# A nanobody against an HMA domain-containing protein from Flavobacteriaceae

The starting design is a nanobody that lays its framework and CDR3 against a largely helical face of the target, an HMA domain-containing protein from Flavobacteriaceae.

Target: MLPPFRSEIRNSPSQQTIKIYLSDESLDANIKSHLEHFTEIESIEITDTIEQNRADENLTIILKDSVDINRMKASIDSSLWWYFERDMADD

Starting nanobody: QVQLVESGGGLVQPGGSLRLSCAASGFTFSIYMFNWYRQVPGQGLEWVTSIGKTGNTYYADSVKGRFTVSRDNPKSTVSLQMNSLKPEDTGVYYCMALDRSPNPISHWGQGTQVTVSS

Structure prediction before any mutation:
């Protein structure tokens, strides 16, 4: 089974971002709405990868200045794990 | 006001054991999940283990069978029992709490150093 999500830190000359890959693209807006509550996040963009034909990048997370990106990645991963586990294990 | 304080780290020989504690204050402990992360020198953070609000536990493959995470809700404490320690377990261990509120916020401790070396 494919995991419900995967994340990675993406380096660029101007900024570090966190990319989110979702196995179910229908959840893009739901996951964006869930993650937008983190105050460390500047913005979240839903990425259309069809025209680029390169990678399945559903969400791009842009962080505010001075955010520890390693800790932020860990926080996002834990939050998404809880999101999917709650949905699957919801009573 | 929220505070997480890790303790119990130290120097231990390979094959030894340590028990880490994470004392929490300033929030309602019972409705949070908790994680242990470790930072290995020269690398990013590595997830070690998680414990949910109902006590379900999850482990990274590299520590499964050797580490046991537990929580004591009345004492507001998360513990990590580490057995059969290896040099590759060396790192700074961080406790992290994740709340479920409409504004999810992660809280991080200061870390406790674990060194496994002969």

Every structure and binding outcome here is computed, not measured. Numbering is sequential along each chain, not by an antibody scheme.

The binder's framework residues Tyr37, Leu45 and Trp108 cover the target's Asn70, Arg71, Ala74 and Ser75. CDR3 extends over the target's Ser78 and Ser79 to His37 and Phe38, while the binder's Met33 and Arg100 rest on the target's Trp82. Each trial is compared with the parent sequence, meaning the best design so far.

## Contacts along the target's helices

Trial 1 combines N35H, L98N, P102N and N103Q. The binder's Asn35 hydrogen-bonds to the target's Ser78, Leu98 packs against Ser78 and Ser79, and Pro102 and Asn103 lie against His37, the proline only lightly. Carrying these substitutions, the binder is predicted to interact more weakly than the parent sequence. No reliable pose emerges. Making Leu98 polar may be costly, but its effect cannot be separated out.

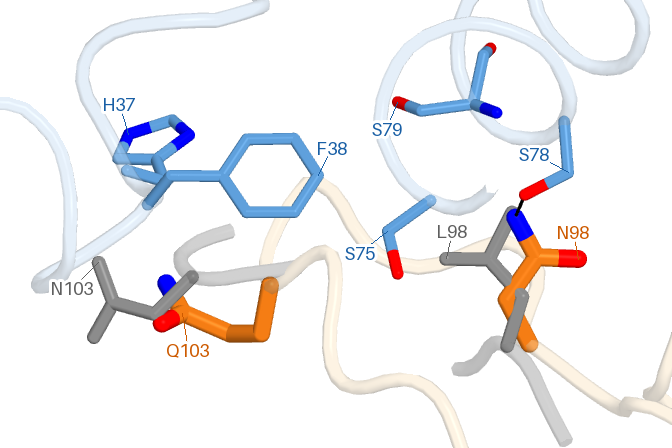
L98N and N103Q near the target's His37, Phe38, Ser75, Ser78 and Ser79, with old side chains gray, new ones orange and target residues blue. Here and below, any dashes link polar atoms that lie close in one sampled model; the discussion ignores those that don't recur across predictions.

Trial 2 pairs Y58E with S106P, replacing hydrogen-bond partners of the target's Glu85 and Ser75, respectively. The takeaway is that predicted binding deteriorates. The binder finds no convincing placement. Glutamate could repel the target's Glu85 and proline could constrain CDR3, so either may be responsible.

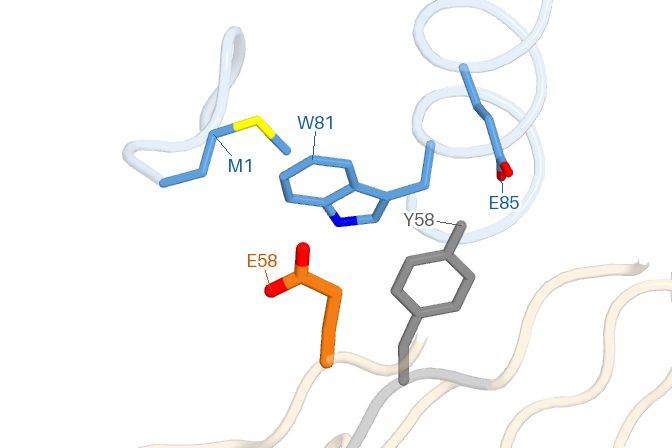
Y58E with the target's Met1, Trp81 and Glu85.

## CDR3 and the target's His37 and Phe38

Trial 3 makes P104G, removing a ring that rests on the target's His37 and Phe38. The substitution spares predicted affinity. Glycine only grazes those residues, so proline's packing apparently contributes little.

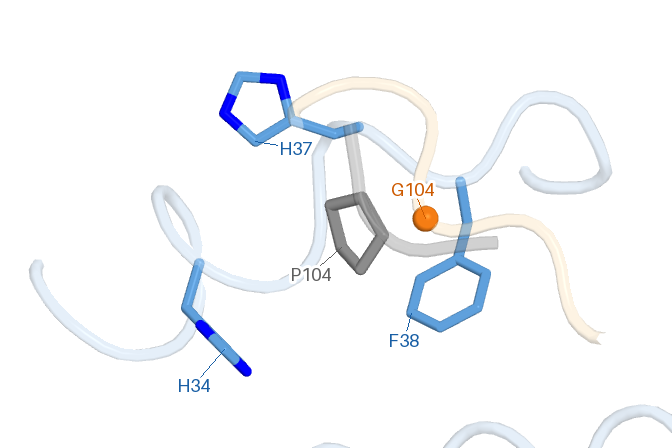
P104G beside the target's His34, His37 and Phe38.

Trial 4 replaces the same proline through P104L. If this substitution were made, binding would probably be improved. Leucine keeps the target's His37 and Phe38 and also reaches His34 and Ser79, while the binder's Arg100 picks up Ala89. A longer hydrophobic side chain seems to fill this aromatic patch better. This becomes the parent sequence.

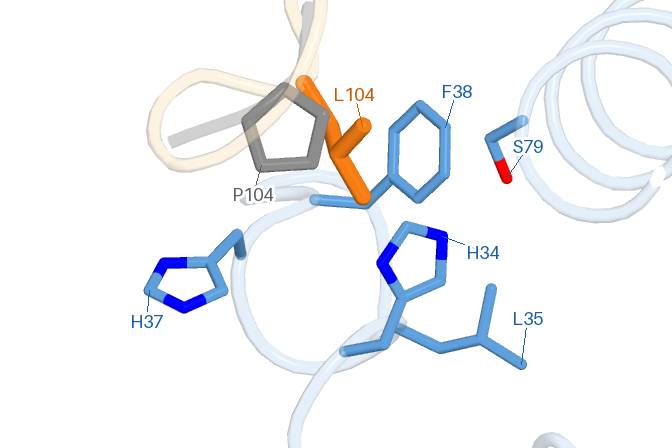
P104L among the target's His34, Leu35, His37, Phe38 and Ser79.

Trial 5 brings N56S, Y58E, P102A and L104Y. The binder's Asn56 brushes the target's Asp87, Tyr58 lies on Asp87 and Met88, Pro102's backbone hydrogen-bonds to His37, and Leu104 fills the aromatic patch. With these substitutions, the modelled interaction is far weaker than the parent sequence's. The pose is uncertain. Glu58 again faces an acidic region, though it is not tested alone.

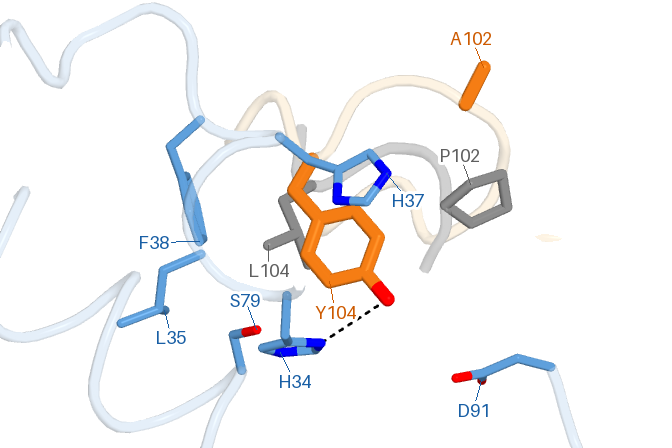
L104Y and P102A with the target's His34, Leu35, His37, Phe38, Ser79 and Asp91.

Trial 6 applies G55T and S101K to residues with no lasting target contact. Here, predicted binding holds steady. Neither replacement engages the target, and the binder's Arg100 leaves the target's Ala89 at no evident cost.

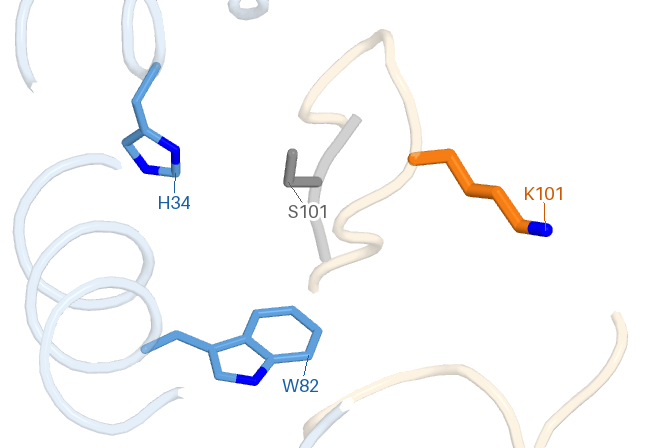
S101K with the target's His34 and Trp82.

Trial 7 joins S101G, at that same free serine, to L104F, in the aromatic patch. The pair boosts predicted affinity. Phe104 keeps leucine's partners and adds a backbone-to-backbone hydrogen bond with the target's His37, which Gly101 brushes. The binder's Tyr37 and Leu98 lose contact with the target's Ser78. Aromatic packing or a more flexible loop could explain the gain, and both substitutions carry forward.

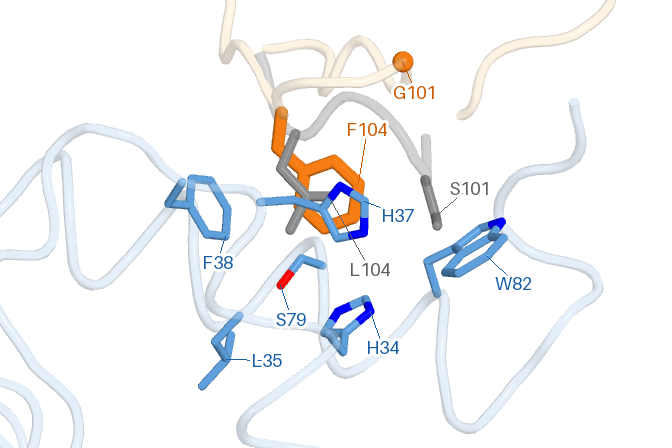
L104F and S101G near the target's His34, Leu35, His37, Phe38, Ser79 and Trp82.

## The surface around the target's Ser75 and Trp82

Trial 8 tests M33V and S106A. The binder's Met33 now only skims the target's Ser78, and Ser106 hydrogen-bonds to Ser75. Were both made, binding would probably be severely compromised. Val33 packs against the target's Trp82, but Ala106 cannot keep the serine's bond, and Phe104 loses its backbone bond to His37. The damage may therefore involve the seating of CDR3.

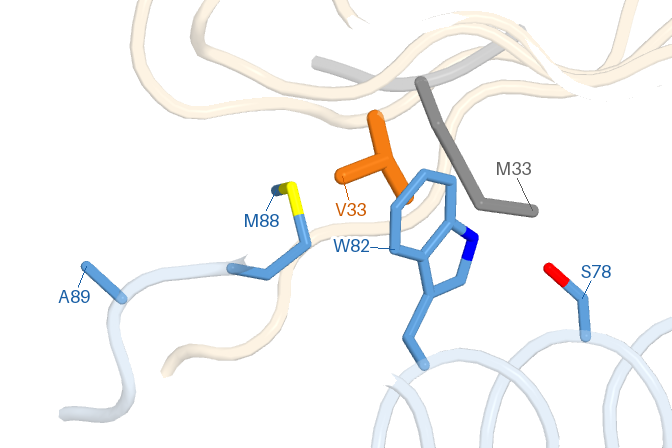
M33V with the target's Ser78, Trp82, Met88 and Ala89.

Trial 9 combines M33D, D99Y, N103E and F104L. Beforehand, the binder's Met33 skims the target's Ser78, Asp99 is free, Asn103 rests on Thr39, and Phe104 occupies the aromatic patch. Carrying this set, the binder forms a stronger predicted interaction than the parent sequence.

The pose shifts. The binder's Asp33 and Tyr58 settle on the target's Trp82, Leu98 regains Ser78, and Trp108 hydrogen-bonds to Ser75. Leu104 retains the backbone bond to the target's His37, which Glu103 grazes, and Tyr99 makes no steady contact. The gain plausibly reflects the new seating, with no substitution individually credited. All four enter the parent sequence.

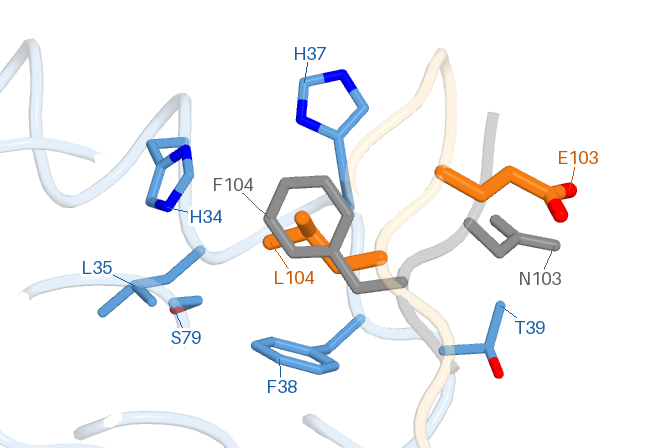
F104L and N103E near the target's His34, Leu35, His37, Phe38, Thr39 and Ser79.

Trial 10 introduces T54G and M96H. The binder's Thr54 is free, and Met96 lightly touches the target's Ala74, Ser75 and Ser78. The upshot is that computed binding stays about level. Gly54 remains free, while His96 packs against and hydrogen-bonds to the target's Ser75, perhaps only repaying the cost of shedding water.

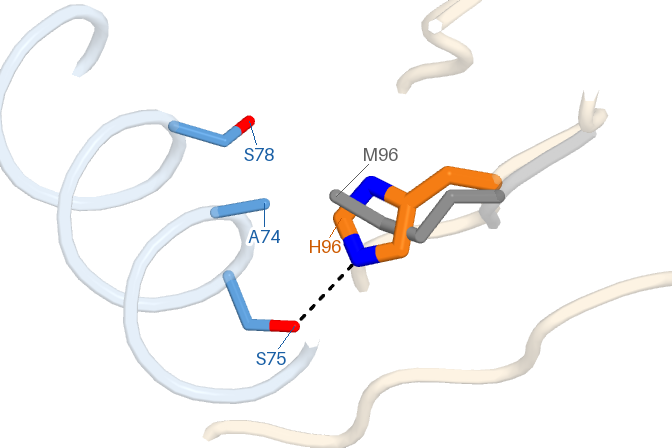
M96H beside the target's Ala74, Ser75 and Ser78.

Trial 11 makes T54V, L98F, L104V and I105L. The binder's Thr54 is free, Leu98 sits on the target's Phe38, Ser78 and Ser79, Leu104 spans His34, His37 and Phe38, and Ile105 brushes Phe38. The set sharply compromises predicted affinity. Phe98 adds the target's Trp82, but Val104 keeps only Phe38, and Val54 and Leu105 have no steady partner. The binder's Trp108 and Gly109 lose hydrogen bonds to the target's Ser75 and Arg71. Valine's short reach is one possible cause.

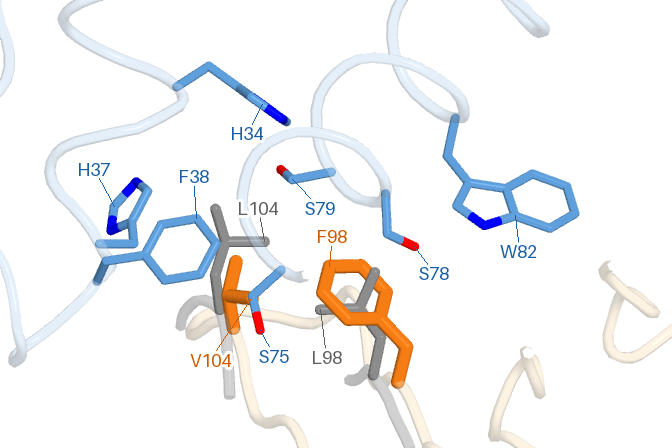
L98F and L104V with the target's His34, His37, Phe38, Ser75, Ser78, Ser79 and Trp82.

Trial 12 makes L104A alone, trimming the side chain on the target's His34, His37 and Phe38. With this substitution, binding would probably be much poorer. Ala104 touches the target's His34, Leu35 and Phe38, and its backbone bond moves from His37 to His34, while the binder's Leu98 loses Phe38. The loop appears to rearrange around the missing bulk without compensating for it.

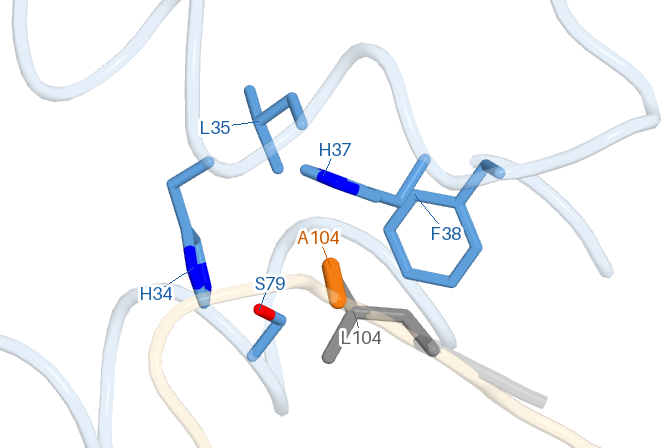
L104A among the target's His34, Leu35, His37, Phe38 and Ser79.

## CDR2 and the rim of the interface

Trial 13 pairs T54G with G101S, both at positions without steady target contact. The predicted interaction matches that of the parent sequence. Both positions stay free, although the binder's Pro102 gains the target's His37 and Leu104 gains Ser79. Glycine at 101 seems dispensable in this setting.

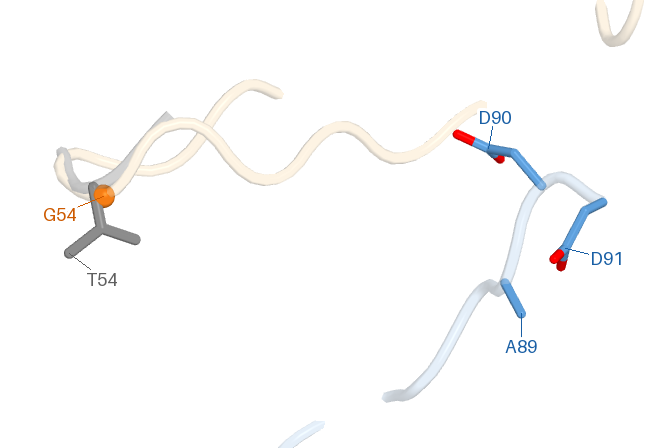
T54G with the target's Ala89, Asp90 and Asp91.

Trial 14 places S30D at a CDR1 position clear of the target. The result is that modelled binding holds steady. Aspartate also stays clear, so its charge probably matters little.

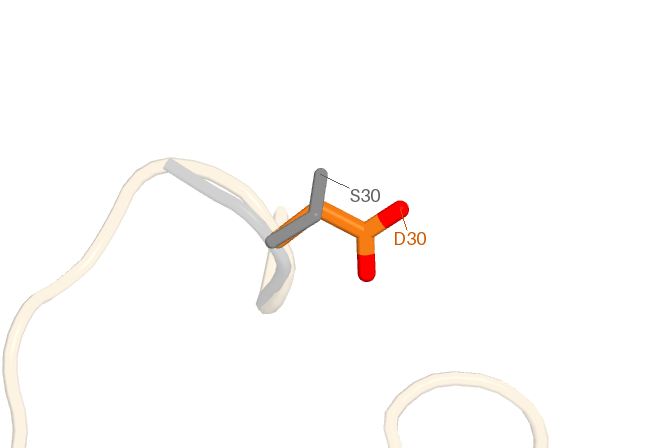
S30D, with no target residue close enough to draw.

Trial 15 isolates T54G, again removing a side chain with no stable partner. The substitution leaves predicted affinity essentially intact. Glycine gains no contact, consistent with a position outside the interface.

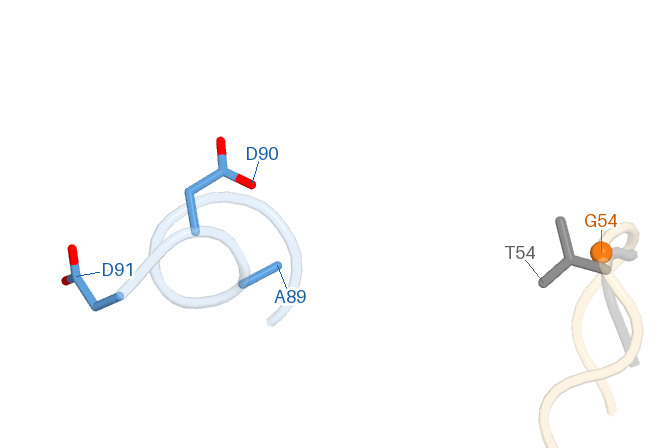
T54G alone, with the target's Ala89, Asp90 and Asp91.

Trial 16 isolates S106A, deleting the hydroxyl that bonds to the target's Ser75. If it were made, binding would probably be untouched. Alanine merely brushes that serine, so the bond looks expendable. This casts suspicion on Val33 in trial 8, although that trial had a different parent sequence.

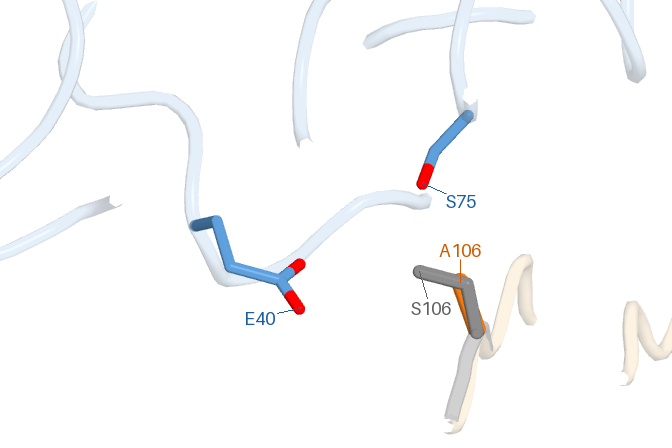
S106A beside the target's Glu40 and Ser75.

Trial 17 combines G52Y, N56Y, Y58K and L104G. The binder's Gly52 and Asn56 graze the target's Trp82, Tyr58 packs against Trp82 and Ala89, and Leu104 holds the aromatic patch. So altered, the binder is predicted to interact far more weakly than the parent sequence.

CDR2 does make new contacts. Tyr52 lies on the target's Trp82 and Ala89 and hydrogen-bonds to Glu85, Tyr56 meets Met88, and Lys58 forms a salt bridge with Glu85. However, Gly104 hardly engages the patch, and the binder's Asp33 leaves the target's Trp82. Given the alanine result, losing leucine is the likeliest cause.

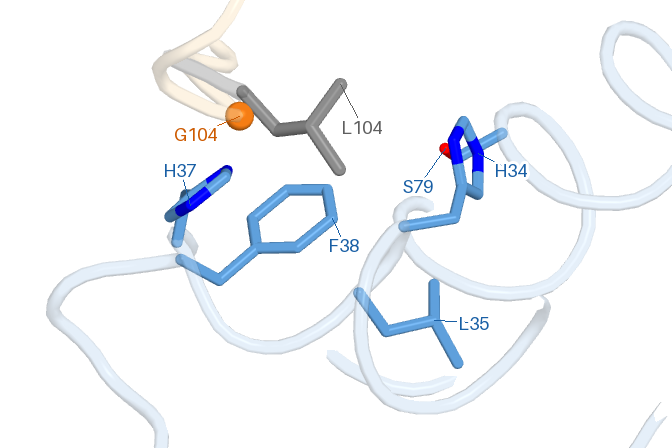
L104G with the target's His34, Leu35, His37, Phe38 and Ser79.

Trial 18 makes G52S, where glycine grazes the target's Trp82. The takeaway is little change in predicted binding. Serine packs against that ring and the binder's Leu104 gains the target's Ser79, but these additions seem too modest to matter.

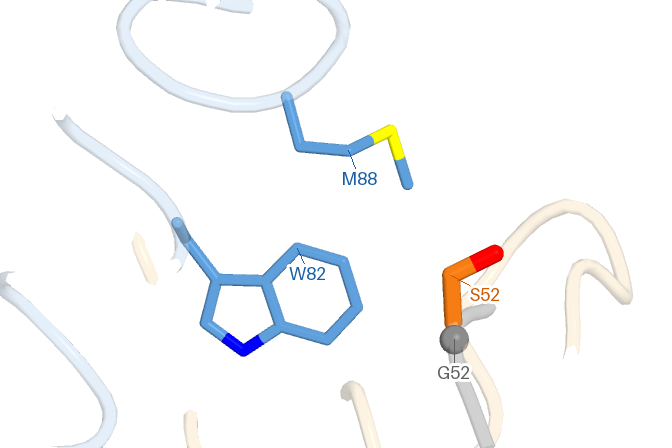
G52S beside the target's Trp82 and Met88.

Trial 19 tries T54S at the uncontacted CDR2 threonine. The substitution spares computed affinity. Serine, like glycine, finds no steady partner, which presumably explains the tolerance.

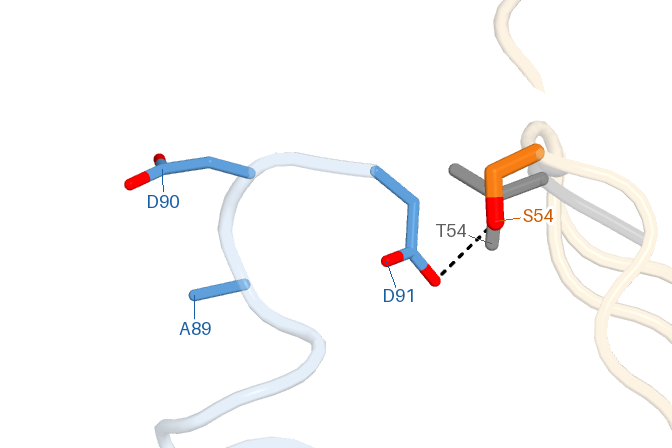
T54S with the target's Ala89, Asp90 and Asp91.

## What the target wants from a binder

The best design comes from trial 9 and differs from the start by M33D, D99Y, S101G, N103E and P104L. It is predicted to bind far better than the starting nanobody, with a confidently modelled interface.

Final nanobody: QVQLVESGGGLVQPGGSLRLSCAASGFTFSIYDFNWYRQVPGQGLEWVTSIGKTGNTYYADSVKGRFTVSRDNPKSTVSLQMNSLKPEDTGVYYCMALYRGPELISHWGQGTQVTVSS

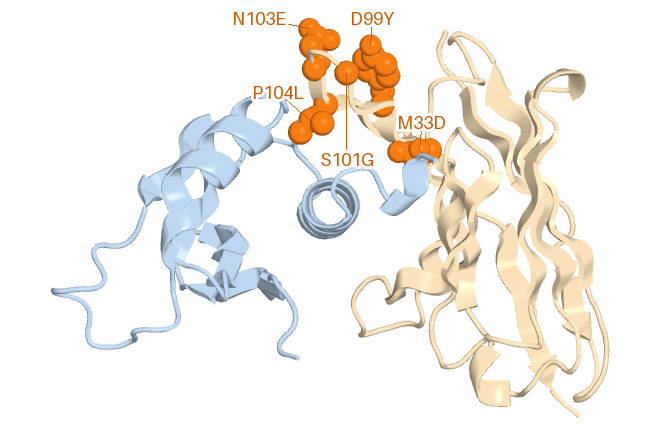
The whole final complex, with the target pale blue, the binder pale orange and side chains that differ from the start as orange spheres.

Most clearly, the predictions favor a substantial hydrophobic side chain at binder position 104, against the target's His34, His37 and Phe38. Leucine has the direct evidence, and phenylalanine also appears in an improved design. Alanine is strongly disfavored, and combinations replacing leucine with valine, glycine or tyrosine also fare badly.

The favored pose keeps the binder's hydrophobic Leu98 on the target's Phe38, Ser78 and Ser79, and gathers Asp33, Tyr58 and Arg100 around Trp82. The framework's Tyr37, Leu45, Trp108 and Gly109, never substituted, supply packing and hydrogen bonds from the target's Asn70 to Ser75.

Binder positions 30, 54 and 101 look tolerant, as do serine at 52 and alanine at 106. Glutamate at 58, valine at 33 and replacements of Leu98 deserve caution, though each is tested only alongside other substitutions. Above all, the predictions argue against giving up hydrophobic bulk at 104 in exchange for extra contacts at the rim.